The target was a protein from Fretibacterium annotated as a probable nucleotidyltransferase, and the sequence used may represent just one of its domains.

Target sequence: MLPSITLESEQGQLTKEHIAALIQPVAKKYGIKAVWIFGSRARGDHRPDSDVDLLIRLDGETVNGFAIGGIYNDLNKAIPNIDVDMIEESALEDRLKNLSRSHVNFKKNVLRERVLLYAEN

Starting binder, a nanobody: QVQLVESGGGLVQAGGTLKLSCAASGSTISNYNMAWYRQAPGKQRELVASIRSGGTIYYADSVKGRFTISKDNAENTLYLRMNSLKPEDTAVYYCKAKLSGGYDREPYWGQGTQVTVSS

Predicted complex (target, then binder):
């Protein structure tokens, strides 16, 4: 881990490009199809200590909670000192089936602002 | 509107045990992602442990196997049990809460509790 190469590593060094590089080994390990960033870091209005909000796409094969927990843990390990919040794409779709106004706005905002960080070739 | 108050810090000898509490008020914590951070003098604040509203837990490598995070929704309190304490665990410990699915909202922070581990 290269946590503090510079004086401002967790603040000025945590760009979308840096996050993409940090999460790439995790994406490859789990066969993740795509990773997007959303939220304040995608919009550019984040604070230095803002969470990293990720949307992930997994294979259409069965996804189990053990794999989700492993991905969560490895993503948090990969991006030190900053909480990583993640949403698997199918869970976003399940939230829409609940049809609340806030849930609909959430999905719309995520899809509007997301920025691709990683895609399986 | 969520207020977090940490307690349970203090001076303890190396190898000792402490249990930190973070009492929340203003809202129930059942739908919050919660975390413990710490900051030693002259160092950057670092994530110690986190627990998602769905129960998934993360520990930093430096504390894994020694610290246990838990959340009691009925008491509206987050805990950190710290075993086998070392001098390098000396820091101010902060509680953090962020509403699950509320990515547009800023997290809430407590004011911190000092933990000092003497050799």
């Amino acid at each position: 881990m290269l946590p503090s190469i510079t004086l401002e590593s967790e603040q000025g060094q945590l760009t979308k490009e840096h996050i993409a590089a940090l999460i790439q080994p995790v994406a490859k390990k789990y066969g993740i199809k795509a990773v997007w960033i959303f939220g304040s870091r995608a919009r550019g209005d984040h604070r230095p200590d803002s969470d990293v909000d990720l949307l992930i796409r997994l294979d259409g094969e069965t996804v189990n909670g053990f794999a989700i927990g492993g991905i969560y843990n490895d993503l948090n390990k990969a991006i030190p000192n900053i909480d990583v919040d993640m949403i698997e794409e199918s869970a976003l779709e399940d939230r829409l089936k609940n049809l609340s106004r806030s849930h609909v706005n959430f999905k719309k905002n995520v899809l509007r602002e997301r920025v691709l960080l990683y895609a399986e070739n | 509107q969520v207020q977090l108050v940490e307690s349970g810090g203090g001076l303890v000898q190396a190898g000792g045990t402490l249990k930190l509490s973070c009492a929340a008020s203003g809202s129930t914590i059942s739908n919050y992602n919660m975390a413990w951070y710490r900051q030693a003098p002259g160092k950057q604040r670092e994530l110690v442990a986190s627990i998602r509203s769905g129960g998934t837990i993360y520990y930093a490598d430096s504390v894994k196997g020694r610290f246990t995070i838990s959340k009691d929704n009925a008491e509206n309190t987050l805990y950190l049990r710290m075993n086998s304490l070392k001098p390098e665990d000396t820091a101010v410990y902060y509680c953090k809460a962020k509403l699950s699915g509320g990515y547009d909202r800023e997290p809430y922070w407590g004011q911190g509790t000092q933990v000092t581990v003497s050799s």

The site included a helical stretch from target I68 to K77, another around S102 to N109, and strands and loops carrying F38, D51, D53 and N81 to I87. Numbering runs sequentially along each chain and follows no antibody scheme. None of these binders was made or tested, so all structures and binding effects are predictions.

The starting binder was first altered by T56I/Y103E, and its predicted grip on the target was greatly tightened. In CDR2, T56 had touched only target Y72, whereas the more hydrophobic isoleucine also reached I68 and G69. In CDR3, Y103 had lain against target F38, G39, F106 and E113, with a hydrogen bond to E113. The glutamate instead hydrogen-bonded to target N105 and, through its backbone, to S102. The pose shifted, bringing framework E46 and L47 against target N81. Credit could not be divided between the substitutions, and both entered the baseline, the best design so far.

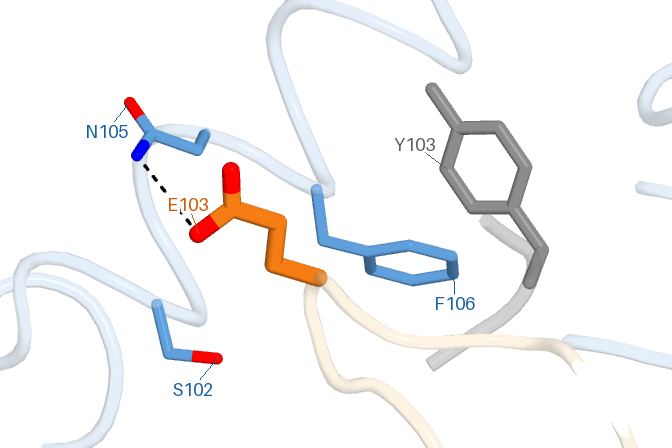
Y103E near target S102, N105 and F106, with the earlier binder overlaid on the new pose, the old side chain gray, the new one orange and target residues blue. Throughout, dashed lines are the polar contacts of just the one model drawn; the description keeps to bonds found in a majority of the models.

When K98L was made in this baseline, predicted binding went down sharply. The CDR3 lysine had formed salt bridges with target D51, D53 and D85, while leucine merely rested against D51. The pose moved, and the new contacts with target N81 and I68 disappeared. Clustered carboxylates probably need a positive partner, which a hydrocarbon side chain cannot provide. Lysine was kept.

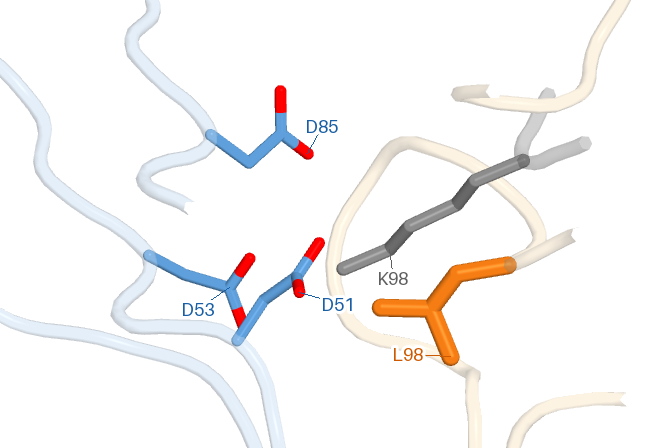
K98L beside target D51, D53 and D85.

N33Y, compared with the baseline, was predicted to reduce affinity severely. This CDR1 asparagine had only grazed target D85, yet with tyrosine the binder could not be placed reliably on the target. The ring may have been too bulky, though there were no dependable contacts to confirm that. A light contact did not make a position free to change, and N33 stayed.

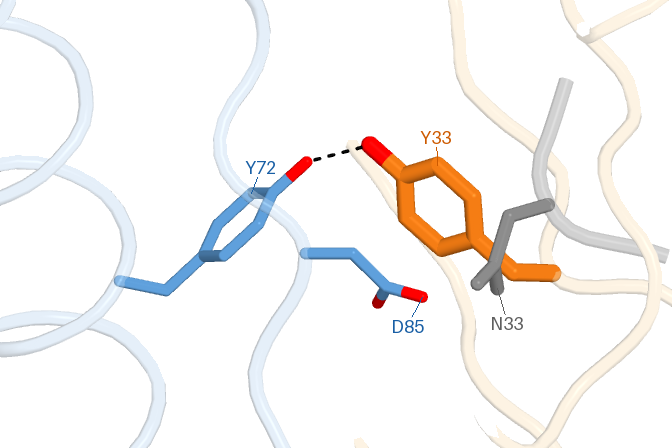
N33Y with target Y72 and D85.

With N33Y/K98S/G102D in place, predicted binding fell steeply, again without a trustworthy pose. Serine removed the charge facing the target's aspartates, and G102D added an acid where the CDR3 glycine had brushed target S102 and F106. Since N33Y had been enough to unsettle the pose, little could be learned about the other two substitutions. None was retained.

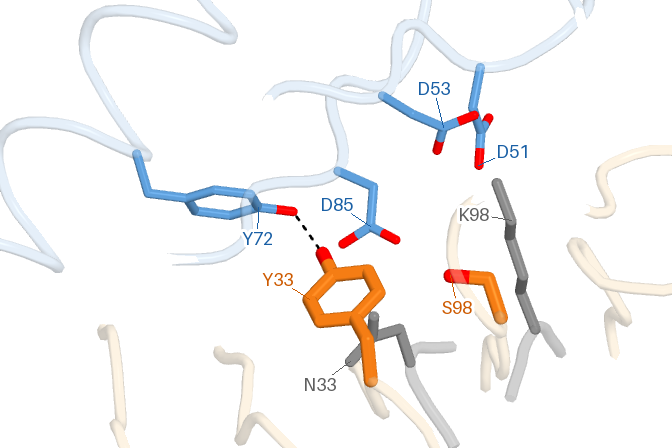
K98S and N33Y with target D51, D53, Y72 and D85.

The G102I/E103L variant's modelled grip was looser than the baseline's. Isoleucine, like the glycine before it, made only glancing contact with the target, now including H103. Leucine gave up the glutamate's hydrogen bonds to target S102 and N105 and only skimmed S102 and F106. Polar contacts seemed to have been traded for very little packing, and the baseline stood.

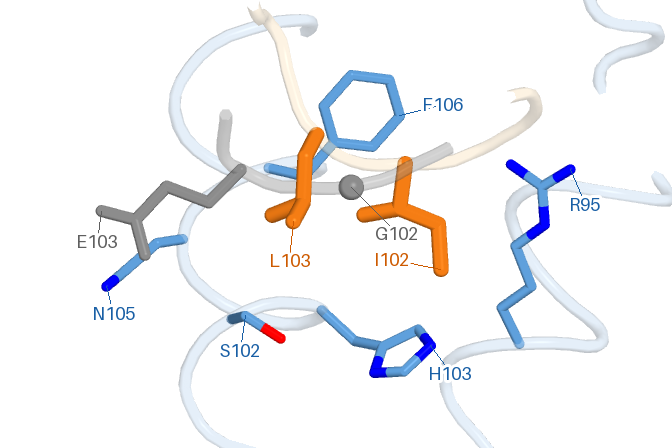
E103L and G102I near target R95, S102, H103, N105 and F106.

What K98R produced was tighter predicted binding. Arginine preserved the salt bridges to target D51, D53 and D85 and also packed against D51. Its broad, flat guanidinium group can donate hydrogen bonds in several directions, which plausibly suited a cluster of carboxylates better than lysine's compact tip. R98 joined the baseline.

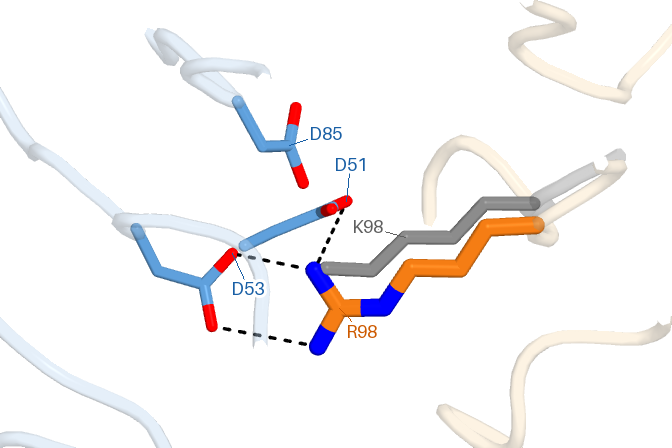
K98R beside target D51, D53 and D85.

The binder was next altered by Y58W/P107M, and its predicted hold was loosened. In CDR2, Y58 had lain along target Y72, N73, N76 and K77; tryptophan gained a hydrogen bond to the N73 backbone but lost K77. In CDR3, P107 had grazed target R47, while methionine packed against target D49 and S50. Other contacts appeared, including hydrogen bonds from CDR2 to target Y72 and N76, but backbone hydrogen bonds with target N81 and M86 vanished. Those losses may have outweighed the gains, and the pair was dropped.

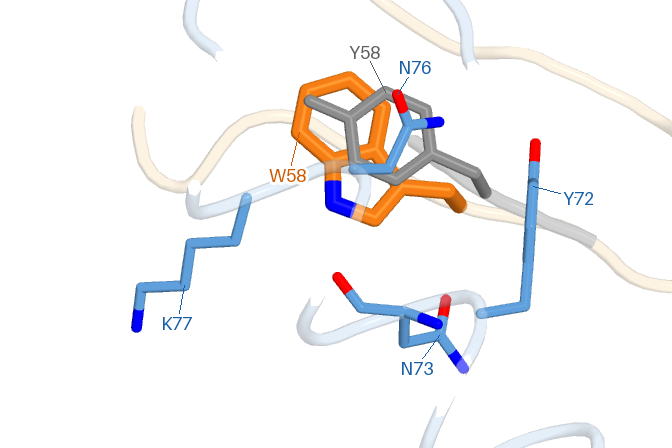
Y58W with target Y72, N73, N76 and K77.

When R52T/Y58D/R98S was introduced, predicted binding went far down, and no reliable pose emerged. R52 in CDR2 had packed on target Y72, formed a salt bridge with D85 and hydrogen-bonded to the M86 backbone, a span that threonine is too short to cover. The variant also gave up the ring at binder position 58 and the charge at 98. Stripping positive charge while adding an acid probably suited this aspartate-rich site poorly, though no single substitution could be blamed. The baseline was unchanged.

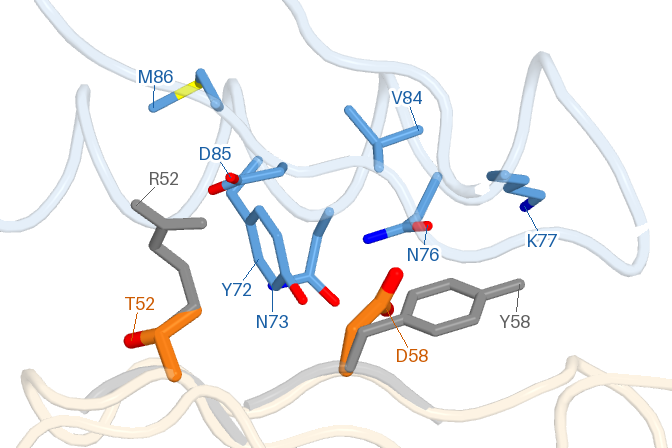
Y58D and R52T overlaid on the earlier design's pose, with target Y72, N73, N76, K77, V84, D85 and M86.

S50I/I57T/G101L, set against the baseline, was predicted to enhance affinity. In CDR2, S50 had hydrogen-bonded to target Y72, and isoleucine instead packed on Y72 and D83. Binder position 57 kept its backbone hydrogen bond to target N73. In CDR3, G101 had scarcely reached target F106, whereas leucine packed on both I87 and F106. Some framework contacts with target N81 and D83 were lost, although L47 still hydrogen-bonded to N81. Added nonpolar packing was a likely source of the gain, and all three substitutions were carried forward.

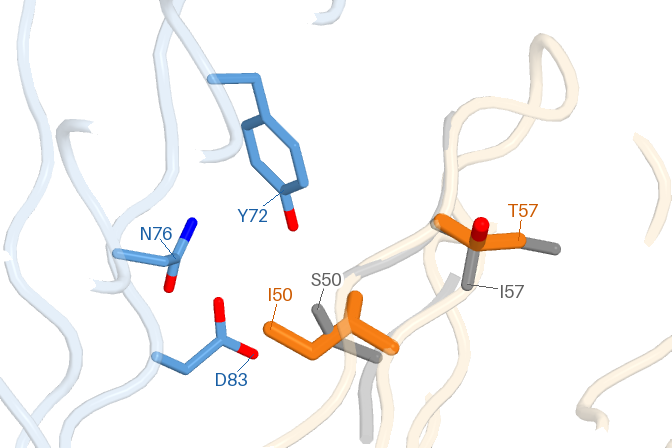
S50I and I57T near target Y72, N76 and D83.

With L101A/R105N in place, predicted binding fell a long way. Alanine made only faint contacts where leucine had packed on target I87 and F106. The binder's R105, in CDR3, had formed salt bridges with target D53 and D85 and leaned on F106, but asparagine found no stable partner. Contacts with target I68, M86 and S102 also suffered. Both lost packing and lost charge could have contributed, and neither substitution was kept.

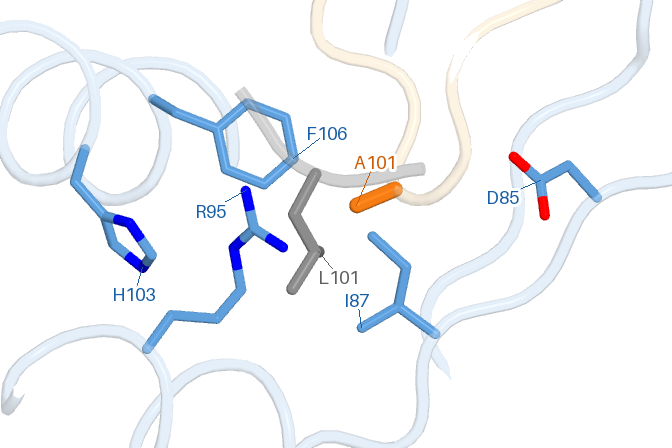
L101A with target D85, I87, R95, H103 and F106.

The I50L/R98S/E103D variant's predicted grip was much looser than before, with no dependable pose. I50L reshaped the side chain against target Y72 and D83, and E103D shortened the one reaching target N105. R98S removed the salt bridges to target D51 and D53, making it a reasonable suspect given the earlier K98L result, although it was not isolated here. The baseline remained.

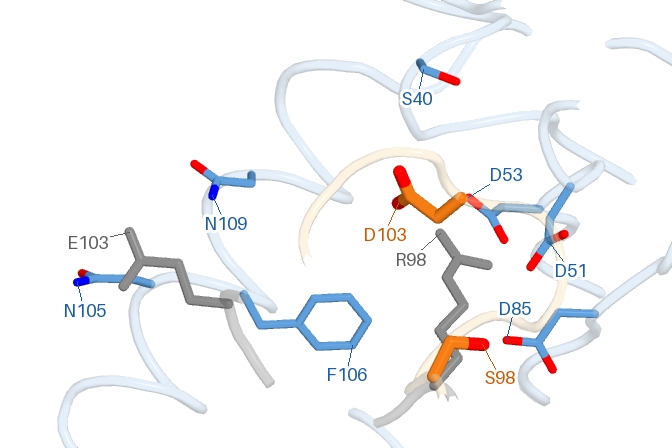
E103D and R98S overlaid on the earlier design's pose, with target S40, D51, D53, D85, N105, F106 and N109.

What I56V/R105S produced was much weaker predicted binding. Valine, a carbon shorter than isoleucine, still touched target G69 and Y72 but no longer I68. Serine, like asparagine before it, replaced none of the contacts R105 had made with target D53, D85 and F106. The pose shifted, and binder E103 moved onto target F106, losing its hydrogen bonds to S102 and N105. Both substitutions were discarded.

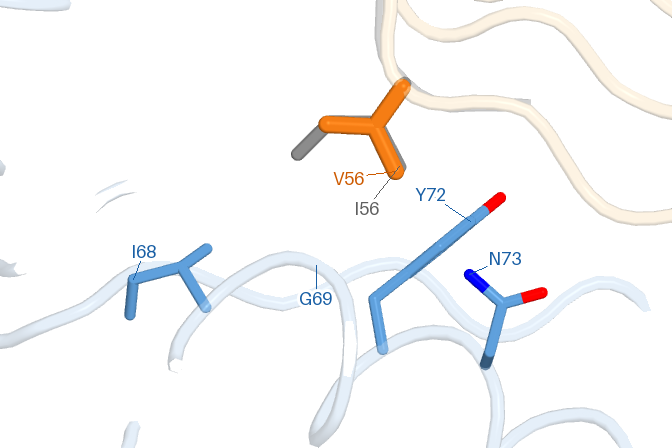
I56V with target I68, G69, Y72 and N73.

The binder was then altered by G102Y alone, and its modelled grip was greatly loosened. Glycine had brushed target S102 and F106, and the large ring managed only a slight touch on F106. The clearer change was next door, where binder E103 lost its hydrogen bonds to target S102 and N105 and ended up near target E113, a like charge. Glycine probably allowed a loop shape that positioned its neighbor, and it was retained.

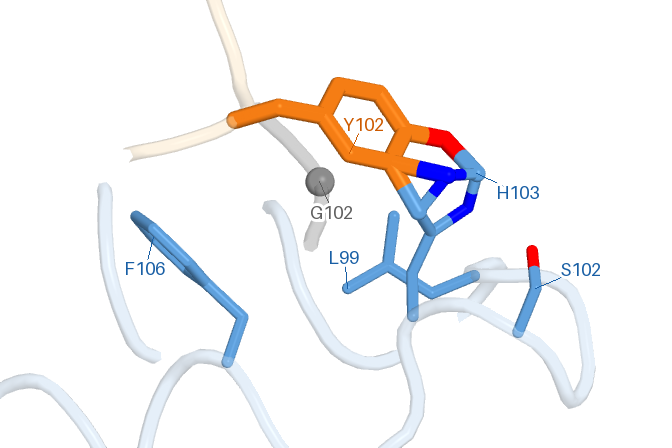
G102Y near target L99, S102, H103 and F106.

When N33T/T57R/L101F was made, predicted binding went down heavily. In this baseline N33 had hydrogen-bonded to target D85, and threonine made no lasting contact. Binder position 57 lost its backbone bond to target N73, with arginine only grazing G65. Phenylalanine packed on target H103 and F106 but left I87. The pose changed, and new contacts with target F66, I68 and D85 apparently failed to offset these losses and others at N81 and D83. The variant was set aside.

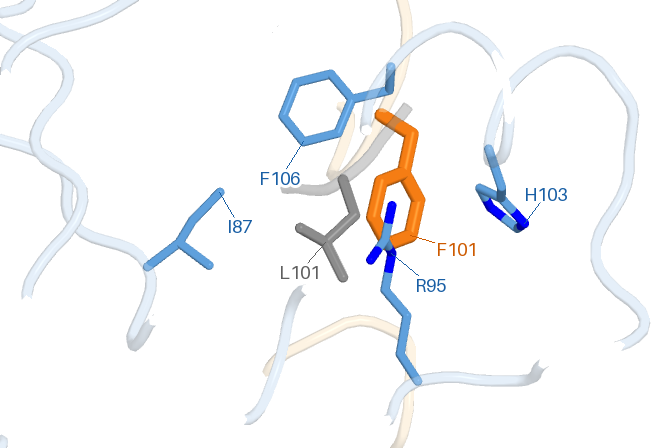
L101F with target I87, R95, H103 and F106.

I50S/R98K/E103Y, which restored three starting residues, was predicted to reduce affinity relative to the baseline. Serine exchanged packing on target Y72 and D83 for a hydrogen bond to Y72. Lysine still formed salt bridges with target D51 and D53 and added D85, so the charge pairing survived. Tyrosine lay on target F106 and N109, without the glutamate's hydrogen bonds to S102 and N105. The result agreed with the earlier gains without separating their causes, and the baseline was kept.

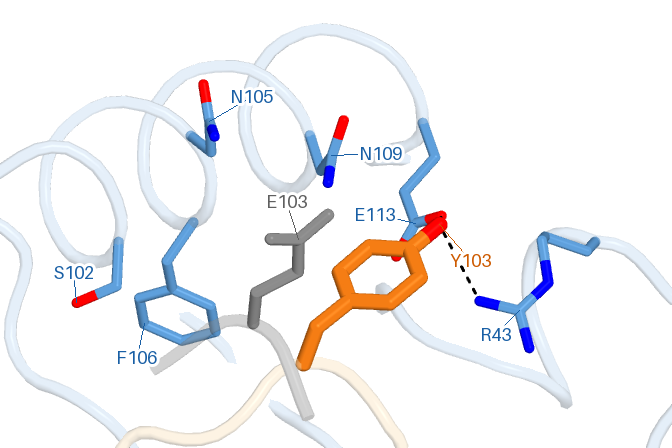
E103Y with target R43, S102, N105, F106, N109 and E113.

With I56S/T57I/G102Y in place, predicted binding fell markedly. Serine touched target Y72 but lost I68 and G69, and binder position 57 no longer hydrogen-bonded to target N73. The tyrosine packed on target H103, but the pose shifted and binder E103 again lost its bonds to target S102 and N105, despite a new salt bridge from binder D104 to target R43. G102Y had been damaging alone, so the cost of the other substitutions was uncertain. None was adopted.

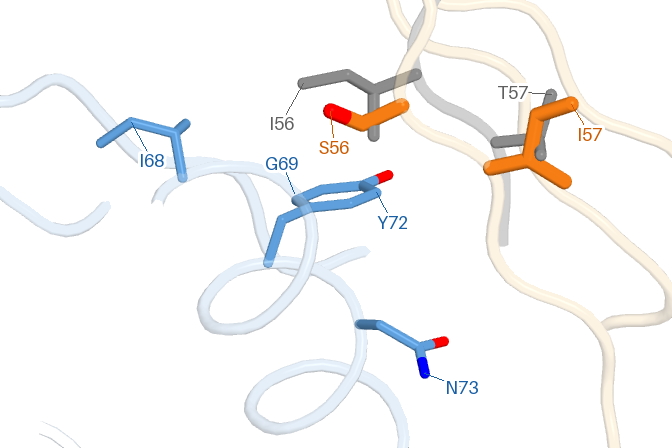
I56S and T57I with target I68, G69, Y72 and N73.

The best design overall therefore carried S50I/T56I/I57T/K98R/G101L/Y103E. It was predicted to bind far better than the starting nanobody, with a confidently modelled interface.

Final sequence: QVQLVESGGGLVQAGGTLKLSCAASGSTISNYNMAWYRQAPGKQRELVAIIRSGGITYYADSVKGRFTISKDNAENTLYLRMNSLKPEDTAVYYCKARLSLGEDREPYWGQGTQVTVSS

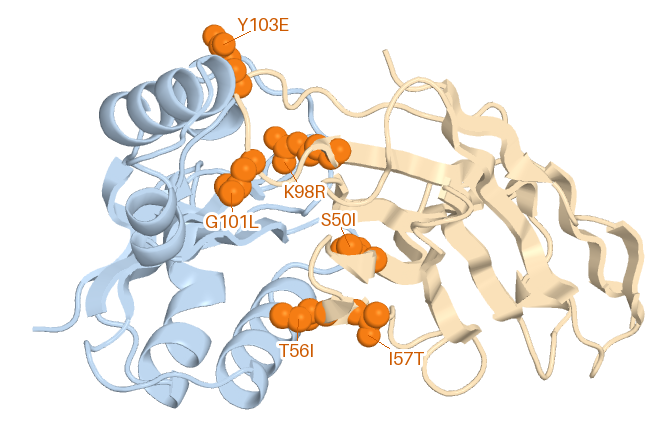
The whole final complex, with the target pale blue, the binder pale orange and side chains that differ from the start shown as orange spheres.

Above all, the predictions favored positive charge facing target D51, D53, D83 and D85, supplied by binder R52, K96, R98 and R105. At position 98, arginine did better than lysine, and leucine far worse. Around these salt bridges they favored branched hydrophobic side chains: binder I56 against target I68, G69 and Y72, I50 against Y72 and D83, and L101 against I87 and F106. Binder Y58 lay along target N73 and N76, while hydrogen bonds ran from binder N33 to target D85, from the T57 backbone to N73, and from E103 to the target's S102 and N105. Most of these preferences came from combined substitutions and were less certain individually.

The predictions argued against neutralizing the binder's arginines at the aspartate cluster, shrinking the side chains at 56 or 101, or replacing the glutamate at 103. They also argued against putting a bulky ring at binder positions 33 or 102, where small residues with modest contacts seemed to let the rest of the interface settle into place.